# Nanobody recognition of a head decoration protein from Cytophagales

Target, the head decoration protein: MKLLTNNNGEIEEVAPITQSTGASDASKAVQTDASGKLDASLLPTGIGADVVAIQASEALAAGDLVNIYNNAGIPSVRKAIATGPGTKAHGYVIAGVASGALANVYFDDSNNQVSGLTAGEQFLSATQAGKTTGAAPTAAGQIVQKVGVATSATTLHVNVGPAIKLA

Starting nanobody, numbered sequentially along its chain: QVQLVESGGGLVQPGGSLRLSCAASGSFRRILSVGWYRQAPGEQRESVASMFINGITLYADSVKGRFTISRDNAKNTVALQMNSLKPEDTAVYYCHARLLGSLGYEQYWGQGTQVTVSS

In silico complex, binder last:
Amino acid sequence: MKLLTNNNGEIEEVAPITQSTGASDASKAVQTDASGKLDASLLPTGIGADVVAIQASEALAAGDLVNIYNNAGIPSVRKAIATGPGTKAHGYVIAGVASGALANVYFDDSNNQVSGLTAGEQFLSATQAGKTTGAAPTAAGQIVQKVGVATSATTLHVNVGPAIKLA
Amino acid sequence: QVQLVESGGGLVQPGGSLRLSCAASGSFRRILSVGWYRQAPGEQRESVASMFINGITLYADSVKGRFTISRDNAKNTVALQMNSLKPEDTAVYYCHARLLGSLGYEQYWGQGTQVTVSS
Repeated sequence: MKLLTNNNGEIEEVAPITQSTGASDASKAVQTDASGKLDASLLPTGIGADVVAIQASEALAAGDLVNIYNNAGIPSVRKAIATGPGTKAHGYVIAGVASGALANVYFDDSNNQVSGLTAGEQFLSATQAGKTTGAAPTAAGQIVQKVGVATSATTLHVNVGPAIKLA
Repeated sequence: QVQLVESGGGLVQPGGSLRLSCAASGSFRRILSVGWYRQAPGEQRESVASMFINGITLYADSVKGRFTISRDNAKNTVALQMNSLKPEDTAVYYCHARLLGSLGYEQYWGQGTQVTVSS
């Protein structure tokens, strides 16, 4: 989409912005993104969900539950898995992220990038990294961590709880 | 503009303790994450401890159980309590913050404070 604008007395076409880098983007027209939404960078602080950009140490898929950890001196994010306390879930991503790229990590609200869920309480999976399961893990050394409630097969309302290590 | 100012470094004997402090000043809307990095001579800078907006903390394996990051929201300060210090902890310690400022997402570094643990 293009708009007409006056640039120092000259009429020219410009594309509206889909994200802001700060004051250098002041007084610009905005447009929705490919999903029909506004990017978080266009919103004032305190509007929208809390989000933190963290480098992904592996590729992440949309909807993955993620573990934030210190990766040999580099704060990083990886898929969470209930195989032990060190890989518990902290949040989730809503878009695929390549290894080495910054991931936007969300900590609560609705994750609509999931599929195949049974409505009800969801726990971090011990067998499928980044995924949830309706039945808590049972093996010694694994963790039980409630991560939210599935409100449909494709929507998880995320609210991560404490991780409890099984004996 | 945002400034990060570290304090609390110095010389300490092995087994001793130090408390580093980092004060943030300037114009910003929200602190997204804060933390401490360190760099020994000839080494790359490494994250020692981090705290994110939702209270999640991370520690390097080499400092877990000995170092504690904490935040005073009223004073916009973050501290690193370093206990049971070892010669391997000798380094320049840098405060780091990722902020939502007037120019969008920004990151800042302090100038560093020297910590020396004599063997």

All structures and effects on binding described here were computed, not measured.

## 1. Leu58Asn

Leu58Asn came out far behind the starting design in the prediction. In CDR2, Leu58 had rested against target Ile68 and Tyr69, whereas the variant could not be placed reliably on the target. A polar amide was probably a poor substitute for leucine on this hydrophobic surface, and the starting design remained the reference.

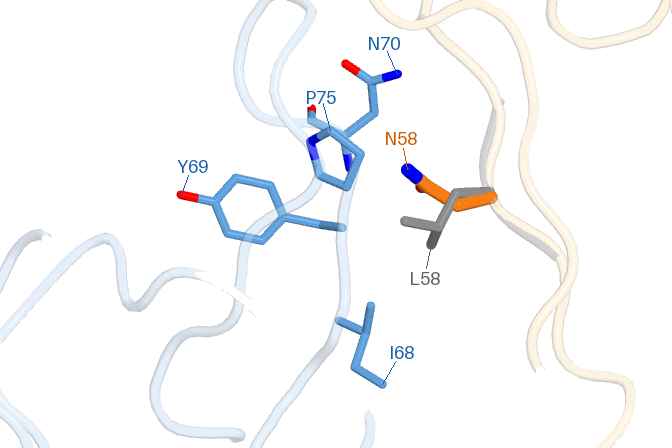
Leu58Asn laid onto the earlier pose near target Ile68, Tyr69, Asn70 and Pro75, with the old side chain gray, the new one orange and target residues blue. Here and below, any dashes link polar atoms that lie close in one sampled model; some don't hold up in repeat predictions, and the text doesn't count them.

## 2. Arg29Phe

The prediction put Arg29Phe far ahead, and it became the reference. Both side chains at this CDR1 position lay against target Thr45, but the pose shifted. Binder Arg30 gained a hydrogen bond to the target's Gly48 backbone, while binder Leu32 and Arg98 reached target Asp50 and Val52, respectively. Some other contacts with target Thr45 and Asn70 were lost. The uncharged ring may have suited the Thr45 loop better and helped the binder reseat.

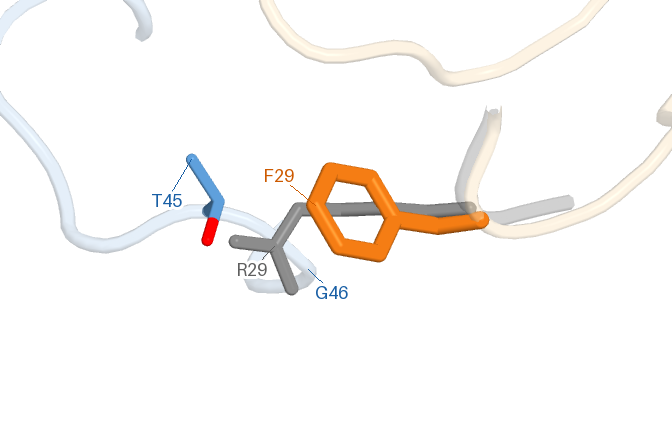
Arg29Phe beside target Thr45 and Gly46, with the old binder laid onto the new pose.

## 3. Leu100Arg + Ser102Pro + Gly104Pro

Leu100Arg + Ser102Pro + Gly104Pro, all in CDR3, came out behind in the prediction and was dropped. Where leucine had only grazed the target, Arg100 formed a salt bridge with target Asp50 and hydrogen bonds to the Gly46 and Gly48 backbone. Neither proline made a lasting contact. Binder Arg30 lost its bond to target Gly48, and binder Asn54 left target Phe107, losses that may have outweighed the gains.

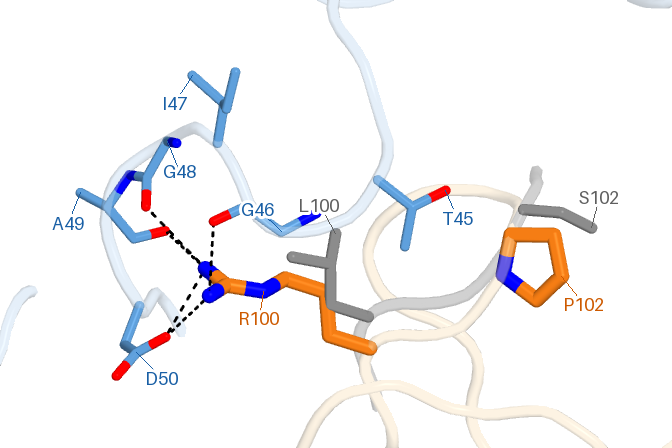
Leu100Arg and Ser102Pro, shown with the target loop from Thr45 to Asp50.

## 4. Arg30Asn + Phe52Leu + Ile56Val

With Arg30Asn + Phe52Leu + Ile56Val, the prediction fell far behind the reference. No dependable pose emerged. The mutations removed CDR1's salt bridge to target Asp50 and shrank two CDR2 side chains: Phe52, which had covered target Val52, Ile54 and Ile68, and Ile56, which had met target His90. Lost charge pairing or reduced packing could each have contributed.

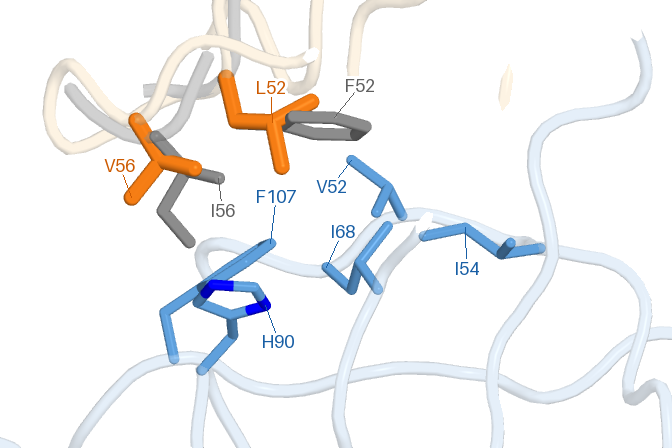
Phe52Leu and Ile56Val laid onto the earlier pose near target Val52, Ile54, Ile68, His90 and Phe107.

## 5. Phe29Val + Leu32Val + Phe52Leu

Phe29Val + Leu32Val + Phe52Leu also came out far behind in the prediction. Its position on the target was uncertain. Binder Phe29 had touched target Thr45, binder Leu32 had touched target Asp50, and binder Phe52 had covered the aliphatic patch around target Ile68. All the replacements were hydrophobic but smaller, suggesting that reach mattered at one or more sites.

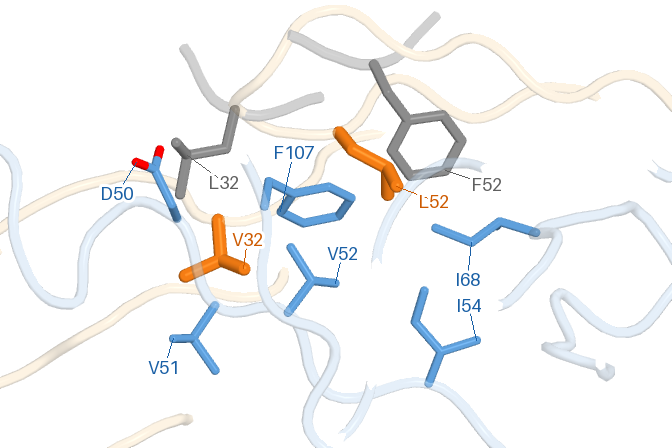
Phe52Leu and Leu32Val near target Asp50, Val51, Val52, Ile54, Ile68 and Phe107.

## 6. Phe29Asn + Leu32Glu + Tyr59Gln

Phe29Asn + Leu32Glu + Tyr59Gln finished far behind the reference in the prediction. The pose moved, and binder Asn29 did not hold target Thr45. Binder Glu32 left target Asp50 for Val52 and a hydrogen bond to the Ala53 backbone, perhaps through repulsion between carboxylates. In CDR2, Gln59 only brushed target Asn70, as tyrosine had. Several contacts that had accompanied Phe29 disappeared.

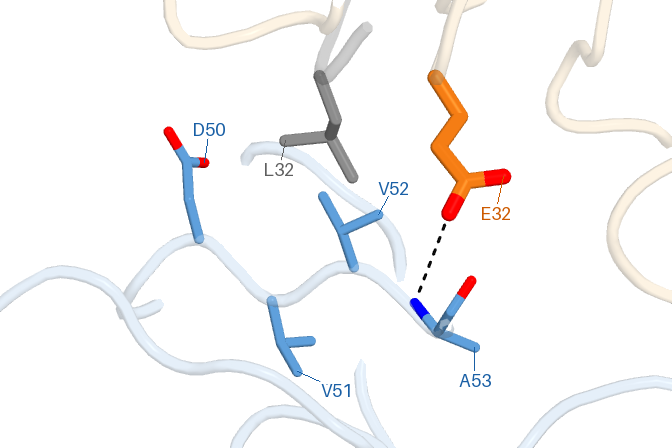
Leu32Glu beside target Asp50, Val51, Val52 and Ala53.

## 7. Arg30Lys + Arg98Gln + Leu100Arg

Arg30Lys + Arg98Gln + Leu100Arg came out ahead in the prediction and became the reference. Binder Lys30 preserved the salt bridge to target Asp50, and binder Arg100 added another. In CDR3, Gln98 exchanged arginine's packing against target Val52 for a hydrogen bond to the Ala53 backbone, while binder Ser33 took up contact with Val52. Positive charge around the aspartate and an amide facing the strand plausibly suited the target, although no mutation was tested alone.

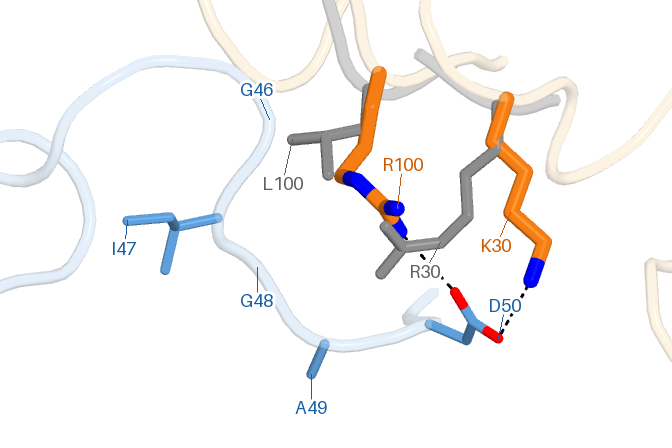
Leu100Arg and Arg30Lys beside the target loop from Gly46 to Asp50.

## 8. Ser102Pro

Ser102Pro came out about level in the prediction and was not retained. The binder's serine had scarcely reached target Thr45, and proline found no steady partner. With only minor changes elsewhere, this CDR3 position appeared to contribute little to recognition.

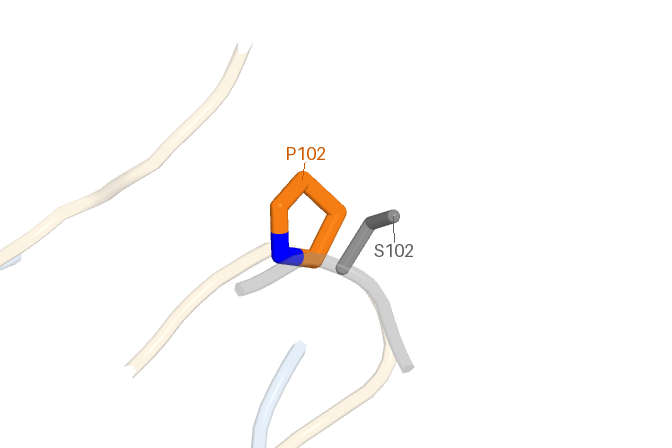
Ser102Pro, with the old binder laid onto the new pose and no target residue close enough to draw.

## 9. Leu32Phe + Phe52Leu + Asn54Gln

The prediction left Leu32Phe + Phe52Leu + Asn54Gln far behind. Binder Phe32 added contact with target Val51, and CDR2's Gln54 gained a hydrogen bond to target Asp108. Binder Leu52, however, kept only target Ile68, losing Val52 and Ile54, and neighboring CDR1 residues lost packing. Every variant containing Leu52 had fared poorly, which pointed to a need for the ring without isolating it.

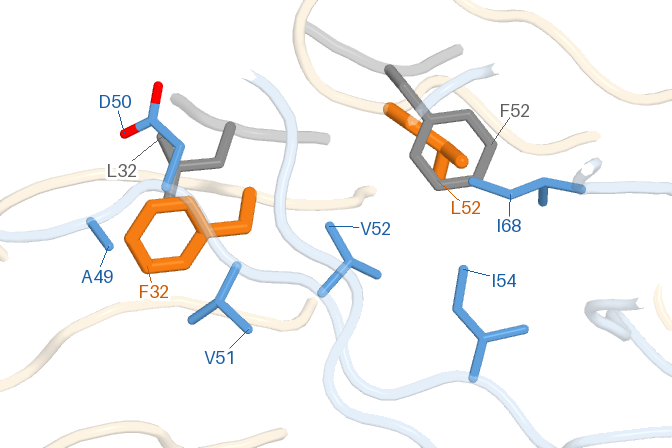
Phe52Leu and Leu32Phe near target Asp50, Val51, Val52, Ile54 and Ile68.

## 10. Ser33Asp + Leu58Arg + Tyr105Leu

Ser33Asp + Leu58Arg + Tyr105Leu came out far behind in the prediction. No reliable arrangement of the complex was found. Charges had replaced binder Ser33, beside target Val52, and Leu58, beside target Ile68 and Tyr69, both probably unwelcoming sites for them. Leucine also lacked the hydroxyl of CDR3's Tyr105, a residue that had hydrogen-bonded to the target's Ala49 backbone and leaned on Val51.

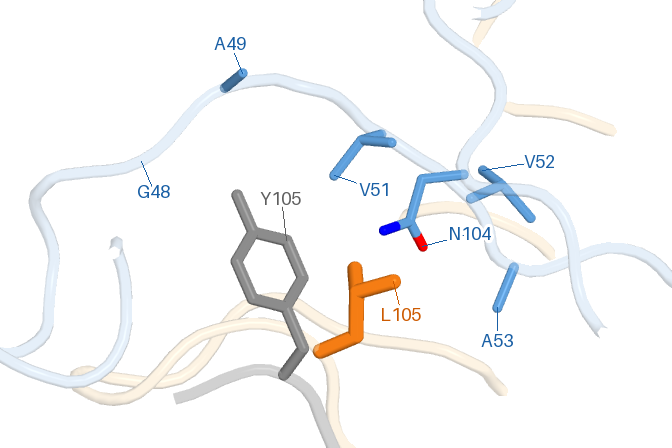
Tyr105Leu laid onto the earlier pose near target Ala49, Val51, Val52 and Ala53.

## 11. Gln98Phe + Gly101Arg + Tyr105Phe

For Gln98Phe + Gly101Arg + Tyr105Phe, the predicted result was again far behind the reference. Binder Phe98 and Phe105 lay against target Val52 and Val51 but lacked their predecessors' hydrogen bonds to the Ala53 and Ala49 backbone. Binder Arg101 found no stable partner, and Phe29 lost its hold on target Thr45 and Gly46. New contacts from binder Arg100 and Leu103 apparently did not compensate.

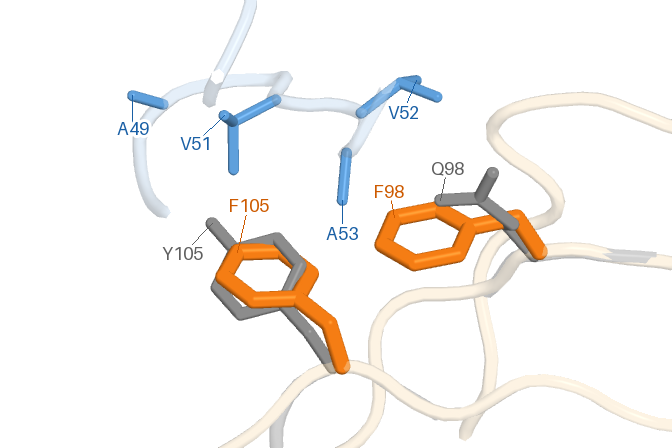
Tyr105Phe and Gln98Phe near target Ala49, Val51, Val52 and Ala53, with the old binder laid onto the new pose.

## 12. Phe52Tyr

The prediction placed Phe52Tyr roughly even with the reference, which stayed unchanged. Tyrosine covered target Val52, Ile54 and Ile68 as phenylalanine had. The ring therefore seemed to be the useful feature, with the hydroxyl merely tolerated.

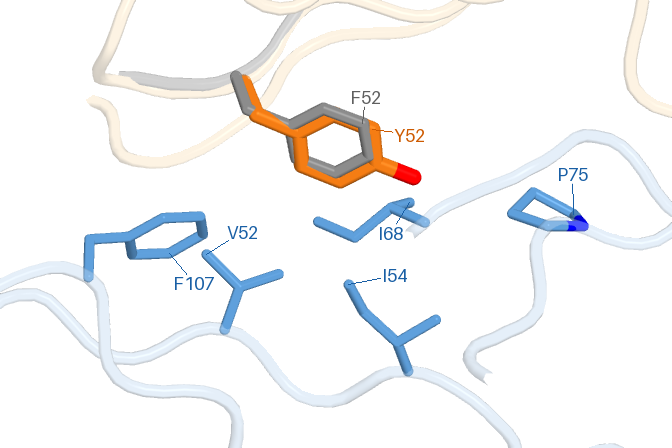
Phe52Tyr among target Val52, Ile54, Ile68, Pro75 and Phe107.

## 13. Asn54Arg + Gly101Leu + Gly104Pro

Asn54Arg + Gly101Leu + Gly104Pro moved ahead in the prediction and was adopted as the reference. Binder Arg54 kept asparagine's contact with target Phe107 and added salt bridges to Asp50 and Asp108, its long, positive side chain spanning both acids. In CDR3, Leu101 had no steady partner and Pro104 only skimmed target Val51. The hydrogen bond to the target's Ala49 backbone passed from binder Tyr105 to Arg100.

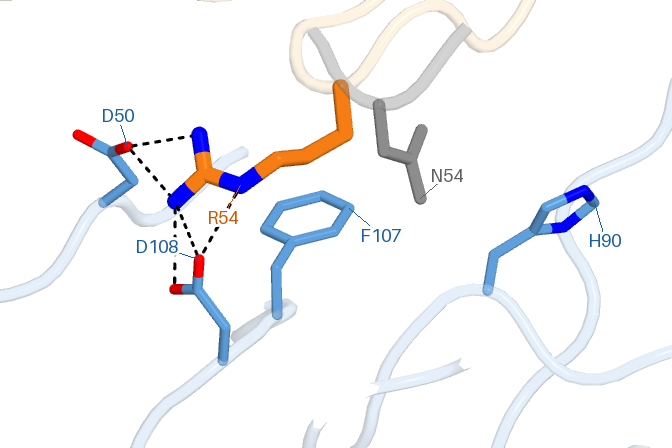
Asn54Arg among target Asp50, His90, Phe107 and Asp108.

## 14. Phe29Leu + Ile56Leu + Tyr59Trp

Phe29Leu + Ile56Leu + Tyr59Trp came out behind in the prediction and was set aside. Binder Leu29 kept target Thr45 but lost Gly46, while binder Leu56 kept target His90 but traded Phe107 for Ile68. The backbone of binder Trp59 bonded to target Asn70 as framework Ser47 lost its equivalent bond. Side-chain shape may have mattered, though the effects could not be separated.

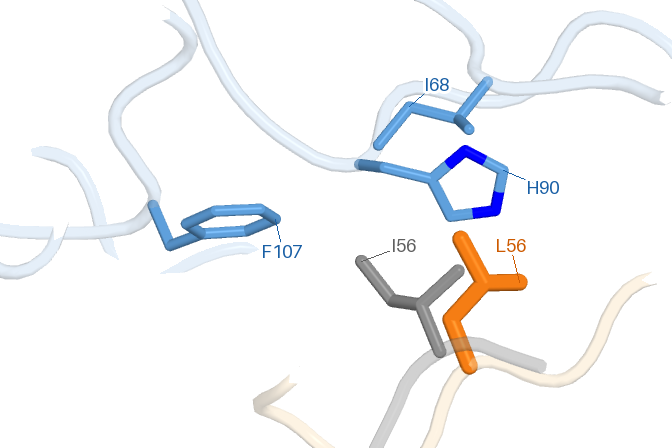
Ile56Leu near target Ile68, His90 and Phe107.

## 15. Arg54Asn

On its own, the reversion Arg54Asn fell behind in the prediction, so Arg54 stayed. Asparagine lost the salt bridges to target Asp50 and Asp108 and hardly reached Phe107, and binder Arg100 lost its bond to target Ala49. Because binder Leu101 and Pro104 remained, this variant isolated a predicted benefit from the arginine.

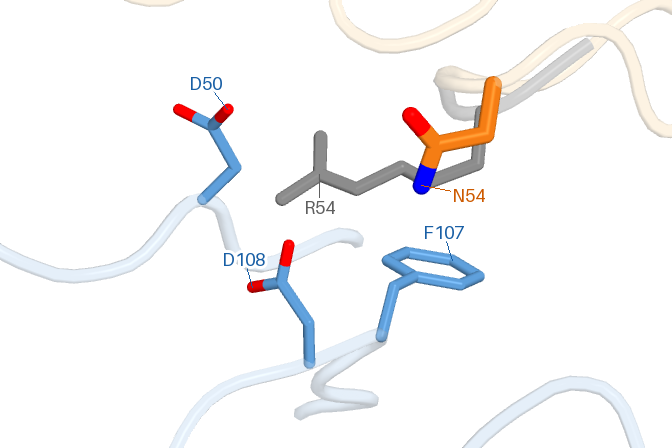
Arg54Asn beside target Asp50, Phe107 and Asp108.

## The final design

The best design was variant 13, which carried Arg29Phe + Arg30Lys + Asn54Arg + Arg98Gln + Leu100Arg + Gly101Leu + Gly104Pro. It came out far ahead of the start in the prediction, with a confidently modelled interface.

Final nanobody: QVQLVESGGGLVQPGGSLRLSCAASGSFFKILSVGWYRQAPGEQRESVASMFIRGITLYADSVKGRFTISRDNAKNTVALQMNSLKPEDTAVYYCHAQLRLSLPYEQYWGQGTQVTVSS

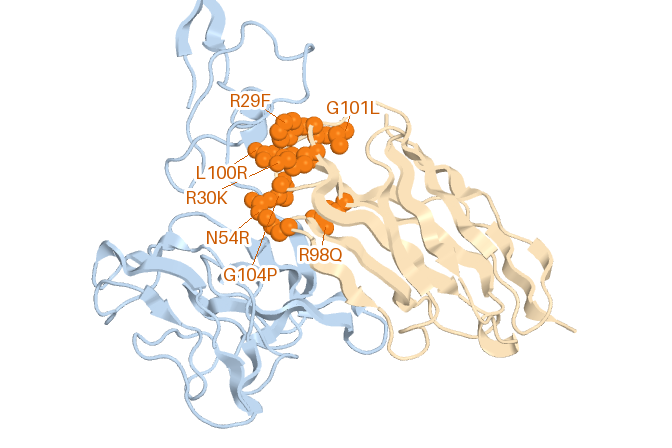
The final complex, with the target pale blue, the binder pale orange and side chains that differ from the start as orange spheres.

## What the target wants from a binder

The predictions favored positive charge around target Asp50, supplied by binder Lys30, Arg54 and Arg100, with Arg54 also reaching target Asp108. They favored hydrophobic cover alongside it: Phe29 on target Thr45 and Gly46, Phe or Tyr at binder position 52 over target Val52, Ile54 and Ile68, and Leu58 on target Ile68 and Tyr69.

Binder Ile53 and Ile56 flanked target Phe107, while Gln98 offered an amide to the target's Ala53 backbone and Tyr105 rested on that residue. Framework Tyr37 and Ser47, never varied, held the region from target Asn70 to Pro75.

The predictions argued most directly against asparagine at binder positions 54 and 58 and arginine at 29. Less certainly, since the mutations came in groups, they disfavored smaller side chains at 29 and 52, acids at 32 and 33, and loss of hydrogen-bonding groups at 98 and 105. New contacts did not ensure a predicted gain when established ones were lost.